# An antibody Fv against an E. coli helix-turn-helix regulator

The target was a helix-turn-helix transcriptional regulator from Escherichia coli, possibly a single domain of it.

Target sequence: TRFPHLVSGFFVGGNMEPKLLRVDQVLELLNISRSKLYKLLNTEPVFPRPIKLGGMLYFIPEEIDEFINLQRRVKR

The site combined a loop, running from E44 to P50, with neighbouring helix and strand residues such as N42, I51, L57 and E63.

Starting Fv: VH: EVQLVESGGGLVQPGGSLRLSCAASGFTLSDFAIHWVRQAPGKGLEWVAATSGDGSFTTYADSVKGRFTISADTSKNTAYLQMNSLRAEDTAVYYCARIGSGITKALAYWGQGTLVTVSS VL: DIQMTQSPSSLSASVGDRVTITCRASQSVIIPLAWYQQKPGKAPKLLIYSASNLASGVPSRFSGSRSGTDFTLTISSLQPEDFATYYCQQERSLYTFGQGTKVEIK

The predicted pose of the binder on its target:
């Protein structure tokens, strides 16, 4: 996986789900500031949409990975 | 107040071309992605294309790839949808739309739409 | 790609009725979802974002909820101005709209 530091998922309807990423984890993975993250949410149509759980924002790791891959292709 | 105004719709023959404009006011275009959503007569909503606000990234629905080009001109605060090789199935009202501010990703702002009719 | 299956495609109701419209997502992952109202000749209007949050200026008779991959829009007491077509829309990747539900006067 592109997120080897994530050690486990949890079952949803009998499927294993990867661990969700908190905002701080996304900032670290993308090496960006919090303000840049919120700018990306507004300016980039393909940037992943967060999930709101218990008043907190989370991101799906696979979607962050897809965005990273898109950025590599565009910058090439 | 945020406003989006579409223009450029009209009657065009199959195989023809048309350029739609989406004039934005009440916000700086480069700060938000702009989306185009269309609706064929009597049908549902279909997402068509999006551009990052500065025009640096664009993406398209499969149904229009290779025929439509979305762009943005930040100096005019206006987004564009260039439609080439038009087909009868492209007949629709075309809306431009923008998300709400912050983490809200739903399309909170819509123009009134511009009608494109592709007919012989 | 996340597919949204909206039901019913149409319904007839009277003023004062409780109306429920459902969208089902094709995947088990929690997704953000919006609901829109559209009247003939008008642009869609955002009602609900992130499954359950009312957009600015939307009457409290509208509510949204999620149970697993099922999302529900409820109008607790239908008003004359609520006769319209309603669309759900998933917000996770690129925008995908449900097929619409037309709410007609009985």
């Amino acid at each position: 996986t592109r997120f080897p530091h994530l050690v486990s998922g949890f079952f949803v309807g009998g499927n294993m789900e990867p661990k969700l990423l908190r905002v701080d984890q996304v900032l670290e993975l993308l090496n960006i500031s919090r303000s840049k993250l919120y700018k990306l949410l507004n300016t980039e149509p393909v940037f992943p949409r967060p999930i709101k759980l218990g008043g907190m924002l989370y991101f799906i790791p696979e979607e962050i990975d897809e965005f990273i891959n898109l950025q590599r292709r565009v910058k090439r | 107040e945020v406003q989006l105004v579409e223009s450029g719709g009209g009657l065009v023959q199959p195989g023809g071309s048309l350029r739609l404009s989406c004039a934005a006011s009440g916000f700086t275009l480069s700060d938000f992605a702009i989306h185009w959503v269309r609706q064929a007569p009597g049908k549902g909503l279909e997402w068509v294309a999006a551009t990052s606000g500065d025009g640096s990234f664009t993406t398209y629905a499969d149904s229009v790839k290779g025929r439509f080009t979305i762009s943005a001109d930040t100096s005019k605060n206006t987004a564009y949808l260039q439609m080439n090789s038009l087909r009868a199935e492209d007949t629709a009202v075309y809306y431009c739309a923008r998300i709400g501010s912050g983490i809200t990703k739903a399309l909170a702002y819509w123009g009134q739409g511009t009608l494109v009719t592709v007919s012989s | 790609d996340i597919q949204m299956t909206q039901s019913p495609s149409s319904l007839s109701a009277s003023v004062g009725d409780r109306v429920t419209i459902t969208c089902r997502a094709s995947q088990s992952v929690i997704i953000p979802l919006a609901w829109y109202q559209q009247k003939p000749g008008k642009a869609p209007k955002l009602l609900i974002y992130s499954a359950s949050n009312l957009a600015s200026g939307v009457p409290s008779r509208f509510s949204g909820s999620r149970s697993g991959t099922d999302f529900t829009l409820t109008i607790s007491s239908l008003q004359p101005e609520d006769f319209a077509t309603y669309y759900c829309q998933q917000e996770r990747s690129l925008y995908t709209f449900g097929q619409g539900t037309k709410v007609e006067i009985k």

Numbering runs sequentially along each chain rather than following an antibody scheme, and residues without a heavy-chain or light-chain label belong to the target. Nothing was measured experimentally; all structures and binding effects are computational predictions. Each variant was built on the running best and compared with it.

## CDR-L3 and the acidic helix

Taken together, heavy-chain G100->P + light-chain S93->R appeared to favor predicted binding. The CDR-L3 serine had no stable partner, whereas the longer, positively charged arginine formed a salt bridge with E66. The proline in CDR-H3 gave up glycine's faint contact with N42. Elsewhere, heavy-chain F57 gained packing against E44, light-chain P32 met R49, and heavy-chain K105 hydrogen-bonded to the F47 backbone. The salt bridge was a plausible contributor, although proline may also have helped by stiffening its loop. Both mutations were carried forward.

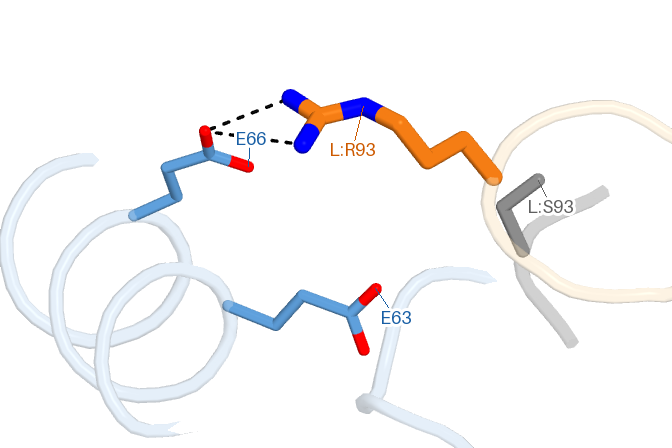
Light-chain S93->R near E63 and E66, with the old side chain in gray, the new one in orange and target residues in blue. Here and below, any dashes link polar atoms that lie close in one sampled model; the discussion ignores those that don't recur across predictions.

## CDR-H2 and the surface around V46

Heavy-chain F57->Y + heavy-chain G102->E seemed to diminish predicted affinity sharply, and the pair was dropped. The phenylalanine had rested against E44, V46 and L70, while the CDR-H3 glycine had hydrogen-bonded through its backbone to N42. The variant could not be placed reliably on the target. Either a hydroxyl in a largely nonpolar patch or a charged side chain replacing glycine could have been responsible.

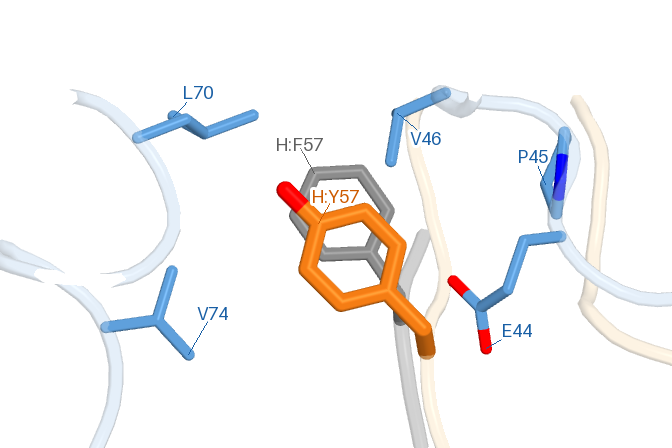
Heavy-chain F57->Y with target E44, P45, V46, L70 and V74.

Heavy-chain F57->Y + light-chain S28->L appeared to impair modelled binding severely, leaving the running best unchanged. The CDR-L1 serine had lain against N15, and again no dependable complex emerged. Tyrosine was common to both setbacks, which suggested that its hydroxyl was poorly accommodated, though it was never tried alone.

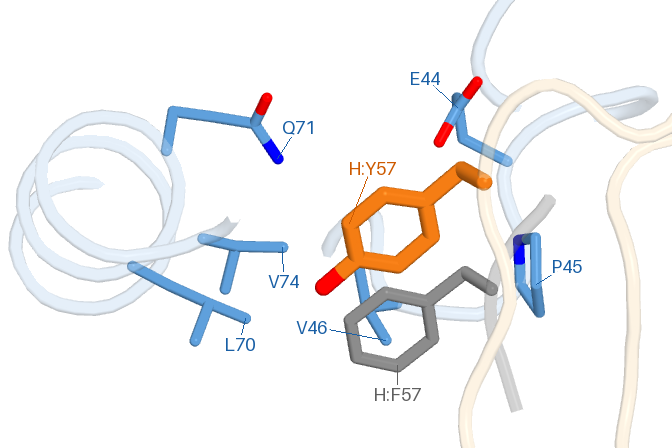
Heavy-chain F57->Y beside target E44, V46, L70, Q71 and V74.

## The CDR3 loops and CDR-L1 around R49

Introducing heavy-chain G102->E + light-chain R93->K decreased the binder's predicted affinity, and neither was kept. The glutamate lost glycine's backbone hydrogen bond to N42. Lysine preserved the positive charge but not the salt bridge with E66, perhaps because it lacks arginine's reach and broad hydrogen-bonding head. Light-chain P32 and light-chain E91 also came away from R49. Since both mutated positions lost their partners, the cost could not be assigned to either.

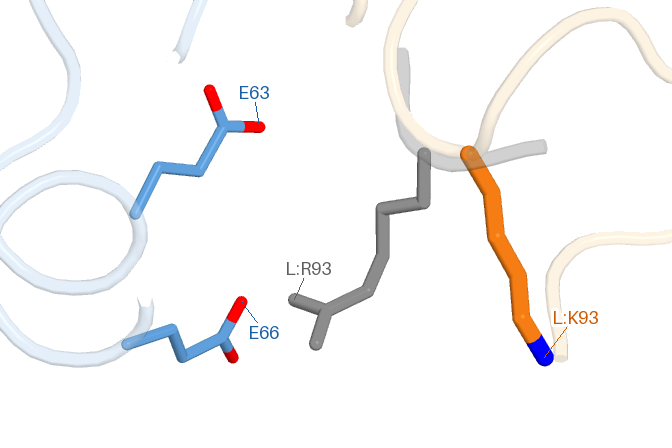
Light-chain R93->K opposite target E63 and E66.

With heavy-chain S101->E + heavy-chain I103->G + light-chain P32->R + light-chain Y95->P, the binder was predicted to grip the target better. The CDR-L1 proline had simply leaned on R49. Arginine kept that packing, hydrogen-bonded to the R49 backbone and formed a salt bridge with E63, which may have offset its closeness to the positive charge of R49. In CDR-H3, glycine traded isoleucine's contact with L57 for a backbone hydrogen bond to R49. The new glutamate only grazed N42, as serine had, and light-chain position 95 had no lasting contact before or after.

The binder also shifted on the target. Heavy-chain I99 met R49, heavy-chain T104 met P50 and light-chain I30 met I60, while heavy-chain F57 left L70 and heavy-chain K105 released F47. All four mutations entered the running best, their separate contributions unknown.

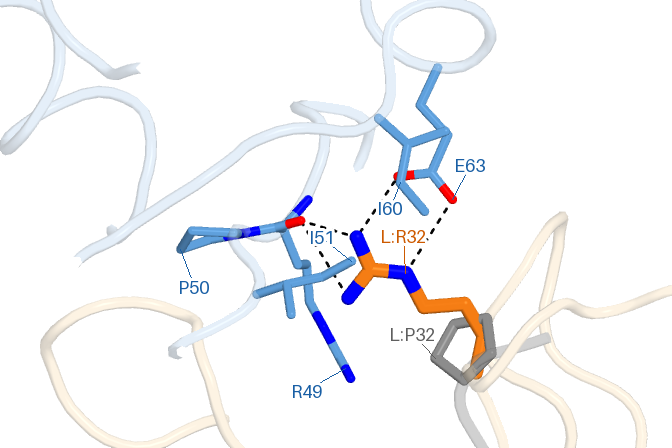
Light-chain P32->R with target R49, P50, I51, I60 and E63, the old binder overlaid on the new pose.

The combination heavy-chain S30->R + heavy-chain G102->T + heavy-chain G103->L + light-chain R93->M reduced computed affinity and was set aside. Leucine gained packing against P50, K52 and L57, and the backbone at heavy-chain position 102 switched its hydrogen bond from N42 to R49. The CDR-H1 arginine, like serine, merely brushed T43. Methionine still touched E66 but could not pair with its charge, and light-chain R92 lost its salt bridge with E63. The added packing may have been too little to repay the lost charge pairing.

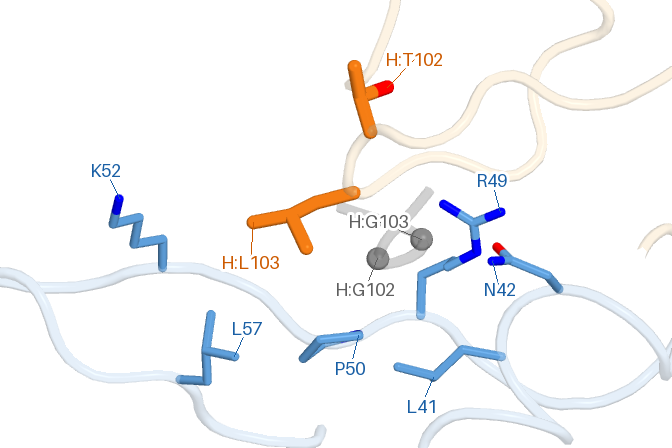
Heavy-chain G103->L + heavy-chain G102->T among target N42, R49, P50, K52 and L57.

## CDR-H1 at N42 and the neighbouring loops

As a group, heavy-chain F32->N + heavy-chain S52->D + heavy-chain S56->A + heavy-chain T104->I appeared to disfavor predicted binding strongly, and none was retained. The phenylalanine had covered N42 and the threonine had sat against P50. Heavy-chain S52 had skimmed T43, E44 and P45, while heavy-chain S56 had no regular partner. No convincing bound arrangement was found. Losing the aromatic ring and placing an aspartate near acidic E44 were both possible causes.

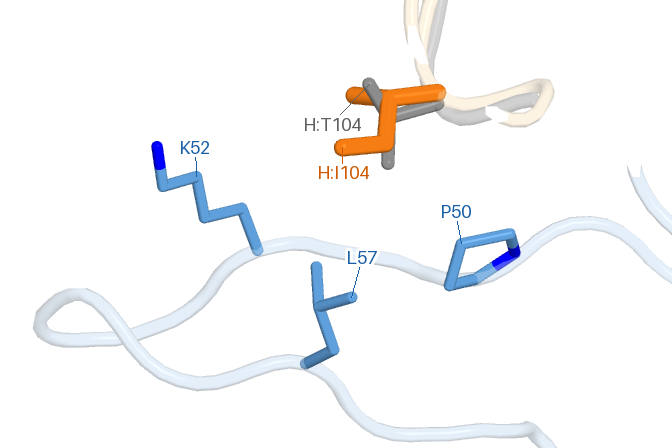
Heavy-chain T104->I near target P50, K52 and L57.

Heavy-chain S30->G + heavy-chain F32->L + light-chain R32->G + light-chain E91->V seemed to diminish expected affinity greatly, so the running best stood. Besides changing a serine at the edge of T43, the variant removed the ring against N42, the arginine linking R49 and E63, and a glutamate salt-bridged to R49. Its position on the target was too uncertain to read, plausibly because several supports had gone at once.

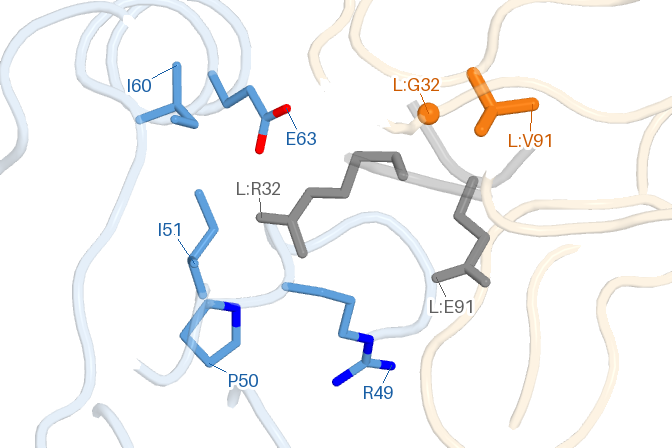
Light-chain R32->G + light-chain E91->V with target R49, P50, I51, I60 and E63.

## The light-chain loops and the CDR-H2 edge

Light-chain L94->I appeared to impair predicted binding severely and was rejected. Neither side chain held a consistent target contact in this comparison, so the contacts did not explain the result. Isoleucine branches closer to the backbone and might have altered the shape of CDR-L3.

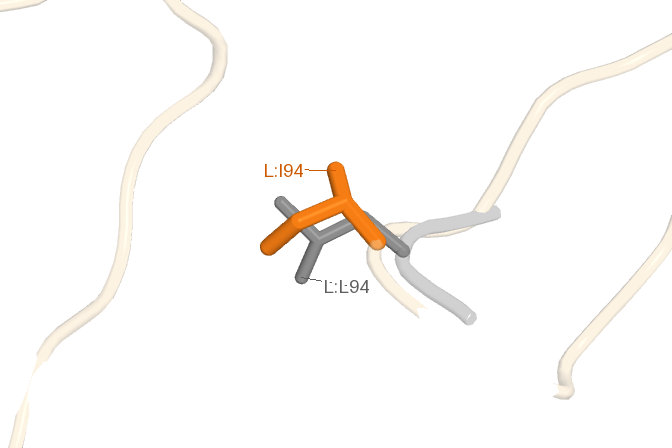
Light-chain L94->I, with no target residue near enough to be drawn.

Introducing light-chain I30->A increased the binder's predicted affinity. Isoleucine had rested on I60, whereas alanine lay against I51. Its neighbours gained contacts too: light-chain R32 reached I51, light-chain R92 formed a backbone-to-backbone hydrogen bond with R49, and light-chain R93 settled against P48. Heavy-chain T104 lost its contact with P50. Trimming the side chain probably let the light chain seat more closely, and the alanine joined the running best.

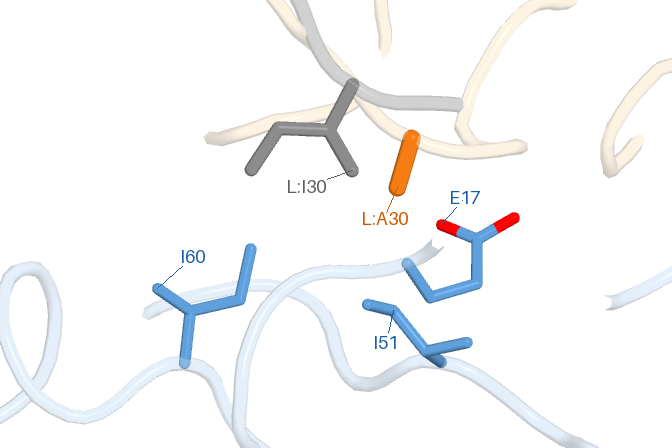
Light-chain I30->A beside target E17, I51 and I60.

With heavy-chain D54->E + light-chain A30->Y, the binder was expected to grip the target far worse, and the variant was discarded. Tyrosine reached P18 and I60 instead of I51. The light-chain R92 bond to R49 disappeared, as did the packing of light-chain R93 against P48 and heavy-chain I99 against R49. Renewed bulk may have pushed the light chain outward. The CDR-H2 mutation could also have contributed, although neither acidic side chain there engaged the target.

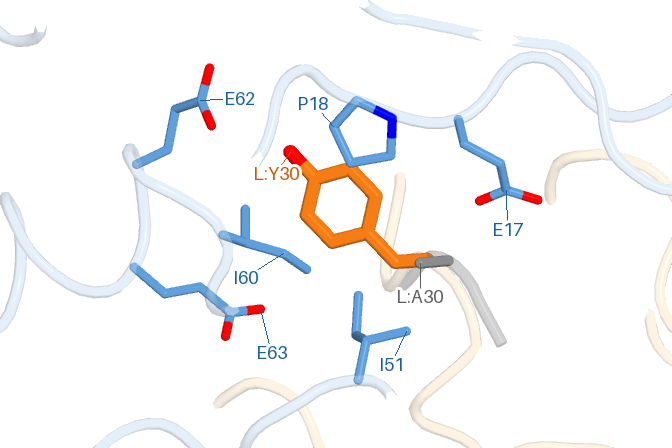
Light-chain A30->Y among target E17, P18, I51, I60 and E63.

The set heavy-chain S56->A + heavy-chain T59->R + light-chain E91->I + light-chain L94->Y greatly reduced modelled affinity and was not kept. In the running best, the serine, threonine and glutamate made only glancing contact with R76, V46 and R49, respectively, while the leucine now nestled against P45 and V46. The variant gave no trustworthy pose. Crowding near V46 by the larger arginine and tyrosine was one possible reason, and loss of a negative charge near R49 was another.

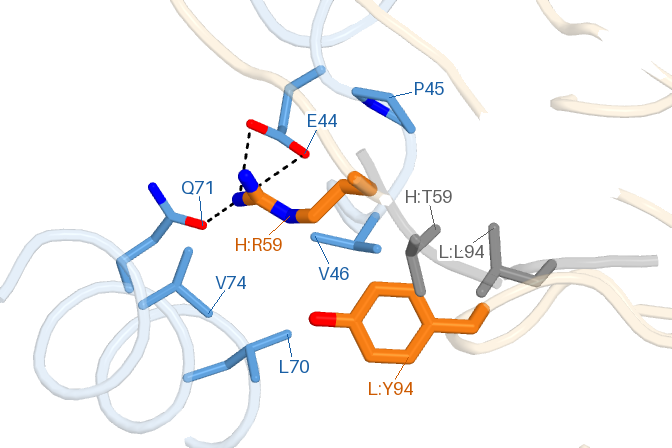
Heavy-chain T59->R + light-chain L94->Y around target E44, P45, V46, L70 and V74.

## CDR-L1 and the strand at I51

Taken on its own, light-chain I31->L appeared to disfavor predicted binding, so isoleucine stayed. Leucine kept the contact with I51 and added L53, and heavy-chain T104 reached L57, but heavy-chain I99 came off R49. The different branching may have nudged the binder into a poorer fit despite the extra packing.

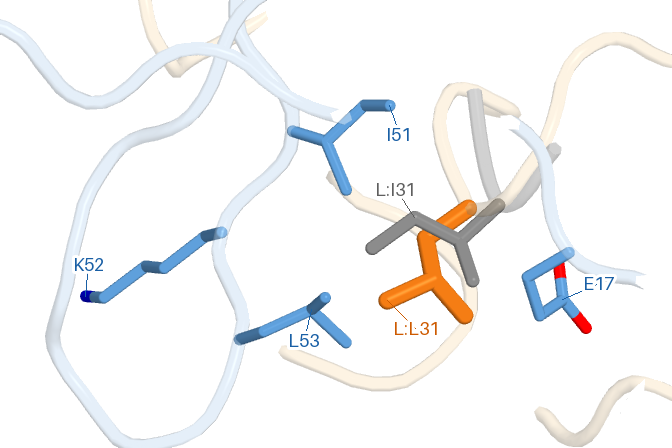
Light-chain I31->L with target E17, I51, K52 and L53.

Heavy-chain D54->E + light-chain I31->L seemed to diminish computed affinity steeply and was also dropped. Here leucine lay against V12 rather than I51. Heavy-chain I99 left R49, light-chain R92 lost its backbone bond to R49, and light-chain R93 left P48. The larger loss than with leucine alone suggested that the glutamate added a cost in this setting. Any such effect was presumably indirect, since heavy-chain position 54 still had no stable target partner.

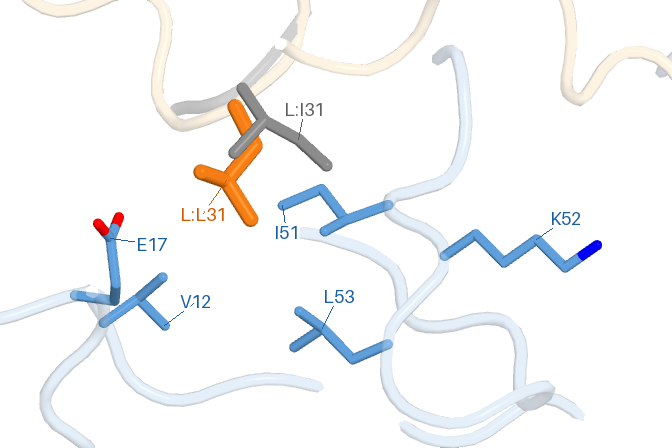
Light-chain I31->L with target V12, E17, I51, K52 and L53.

## The CDR-L3 arginines and the heavy-chain loops

Heavy-chain D31->F + heavy-chain S52->Y + light-chain I31->V + light-chain R93->W appeared to impair predicted binding badly, and the running best was retained. The aromatic heavy-chain residues replaced small ones that had lightly touched the stretch from N42 to P45, and valine shortened a side chain resting on I51. Tryptophan replaced an arginine that had lain against P48, hydrogen-bonded to the E63 backbone and paired with E66. With no reliable complex to inspect, added bulk and lost charge both remained plausible causes.

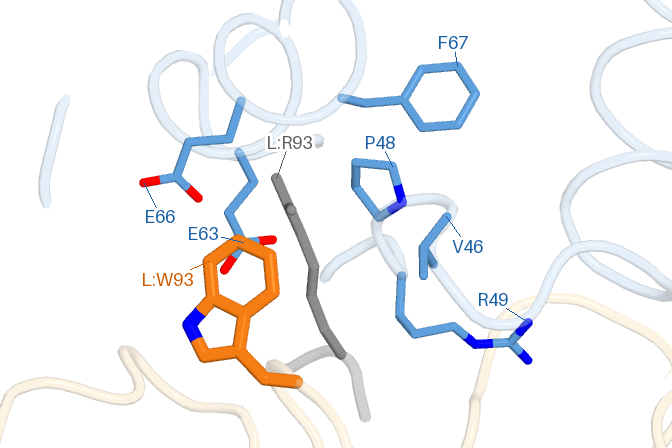
Light-chain R93->W among target P48, R49, E63, E66 and F67.

Introducing heavy-chain F32->W + heavy-chain T51->A + heavy-chain G103->L + light-chain R92->G greatly decreased predicted affinity, and none was adopted. Tryptophan still covered N42, and alanine remained marginal near P45. Leucine again reached P50, K52 and L57, while backbone bonding to R49 moved to heavy-chain P100 and heavy-chain G102, the latter releasing N42. The CDR-L3 glycine lost all of arginine's contacts, including the salt bridges with E63 and E66 and the backbone bond to R49. That loss was a likely contributor, though it was not isolated.

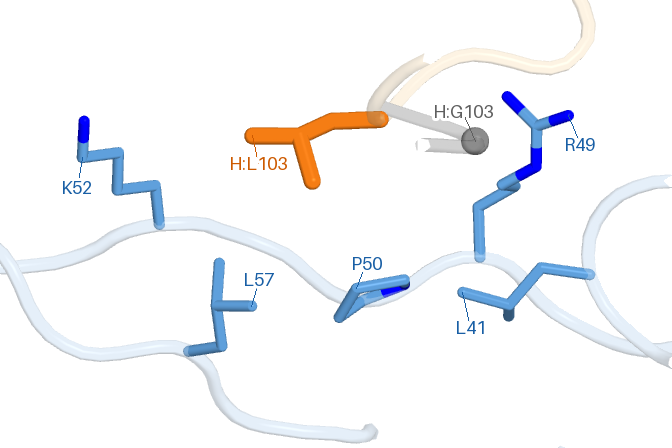
Heavy-chain G103->L near target L41, R49, P50, K52 and L57.

## The whole interface

The best design overall carried heavy-chain G100->P + heavy-chain S101->E + heavy-chain I103->G + light-chain I30->A + light-chain P32->R + light-chain S93->R + light-chain Y95->P. It was predicted to bind far better than the starting Fv, with moderate confidence in the modelled interface.

Final Fv: VH: EVQLVESGGGLVQPGGSLRLSCAASGFTLSDFAIHWVRQAPGKGLEWVAATSGDGSFTTYADSVKGRFTISADTSKNTAYLQMNSLRAEDTAVYYCARIPEGGTKALAYWGQGTLVTVSS VL: DIQMTQSPSSLSASVGDRVTITCRASQSVAIRLAWYQQKPGKAPKLLIYSASNLASGVPSRFSGSRSGTDFTLTISSLQPEDFATYYCQQERRLPTFGQGTKVEIK

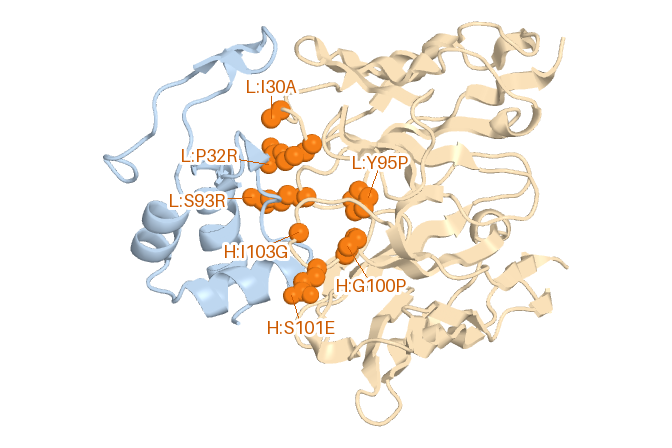
The final complex, with the target in pale blue, the binder in pale orange and side chains that differ from the start as orange spheres.

The predictions favored arginines at light-chain positions 32, 92 and 93, facing the acidic E63 and E66, together with hydrogen bonds to R49. They favored a small residue at light-chain position 30, where alanine was the only improvement isolated by a single mutation. Nonpolar shape also mattered: isoleucine was preferred at light-chain position 31 against I51, and leucine at light-chain position 94 against P45 and V46. In the framework, light-chain R66 and light-chain G68 contacted the strand at N15 and E17 but were never varied.

On the other side of the interface, the favored design kept aromatic heavy-chain F32 against N42 and heavy-chain F57 against E44, V46 and V74, with heavy-chain A33 and heavy-chain A50 against P45. Heavy-chain G102 and heavy-chain G103 supplied backbone hydrogen bonds to N42 and R49, respectively. Support for these phenylalanines and glycines came only from combined mutations.

The predictions disfavored variants that removed the light-chain arginines, restored bulk at light-chain position 30, added a hydroxyl to heavy-chain F57 or lengthened heavy-chain D54, although each of these came with other changes. Even swapping leucine and isoleucine at light-chain position 31 or 94 was enough to lower predicted affinity.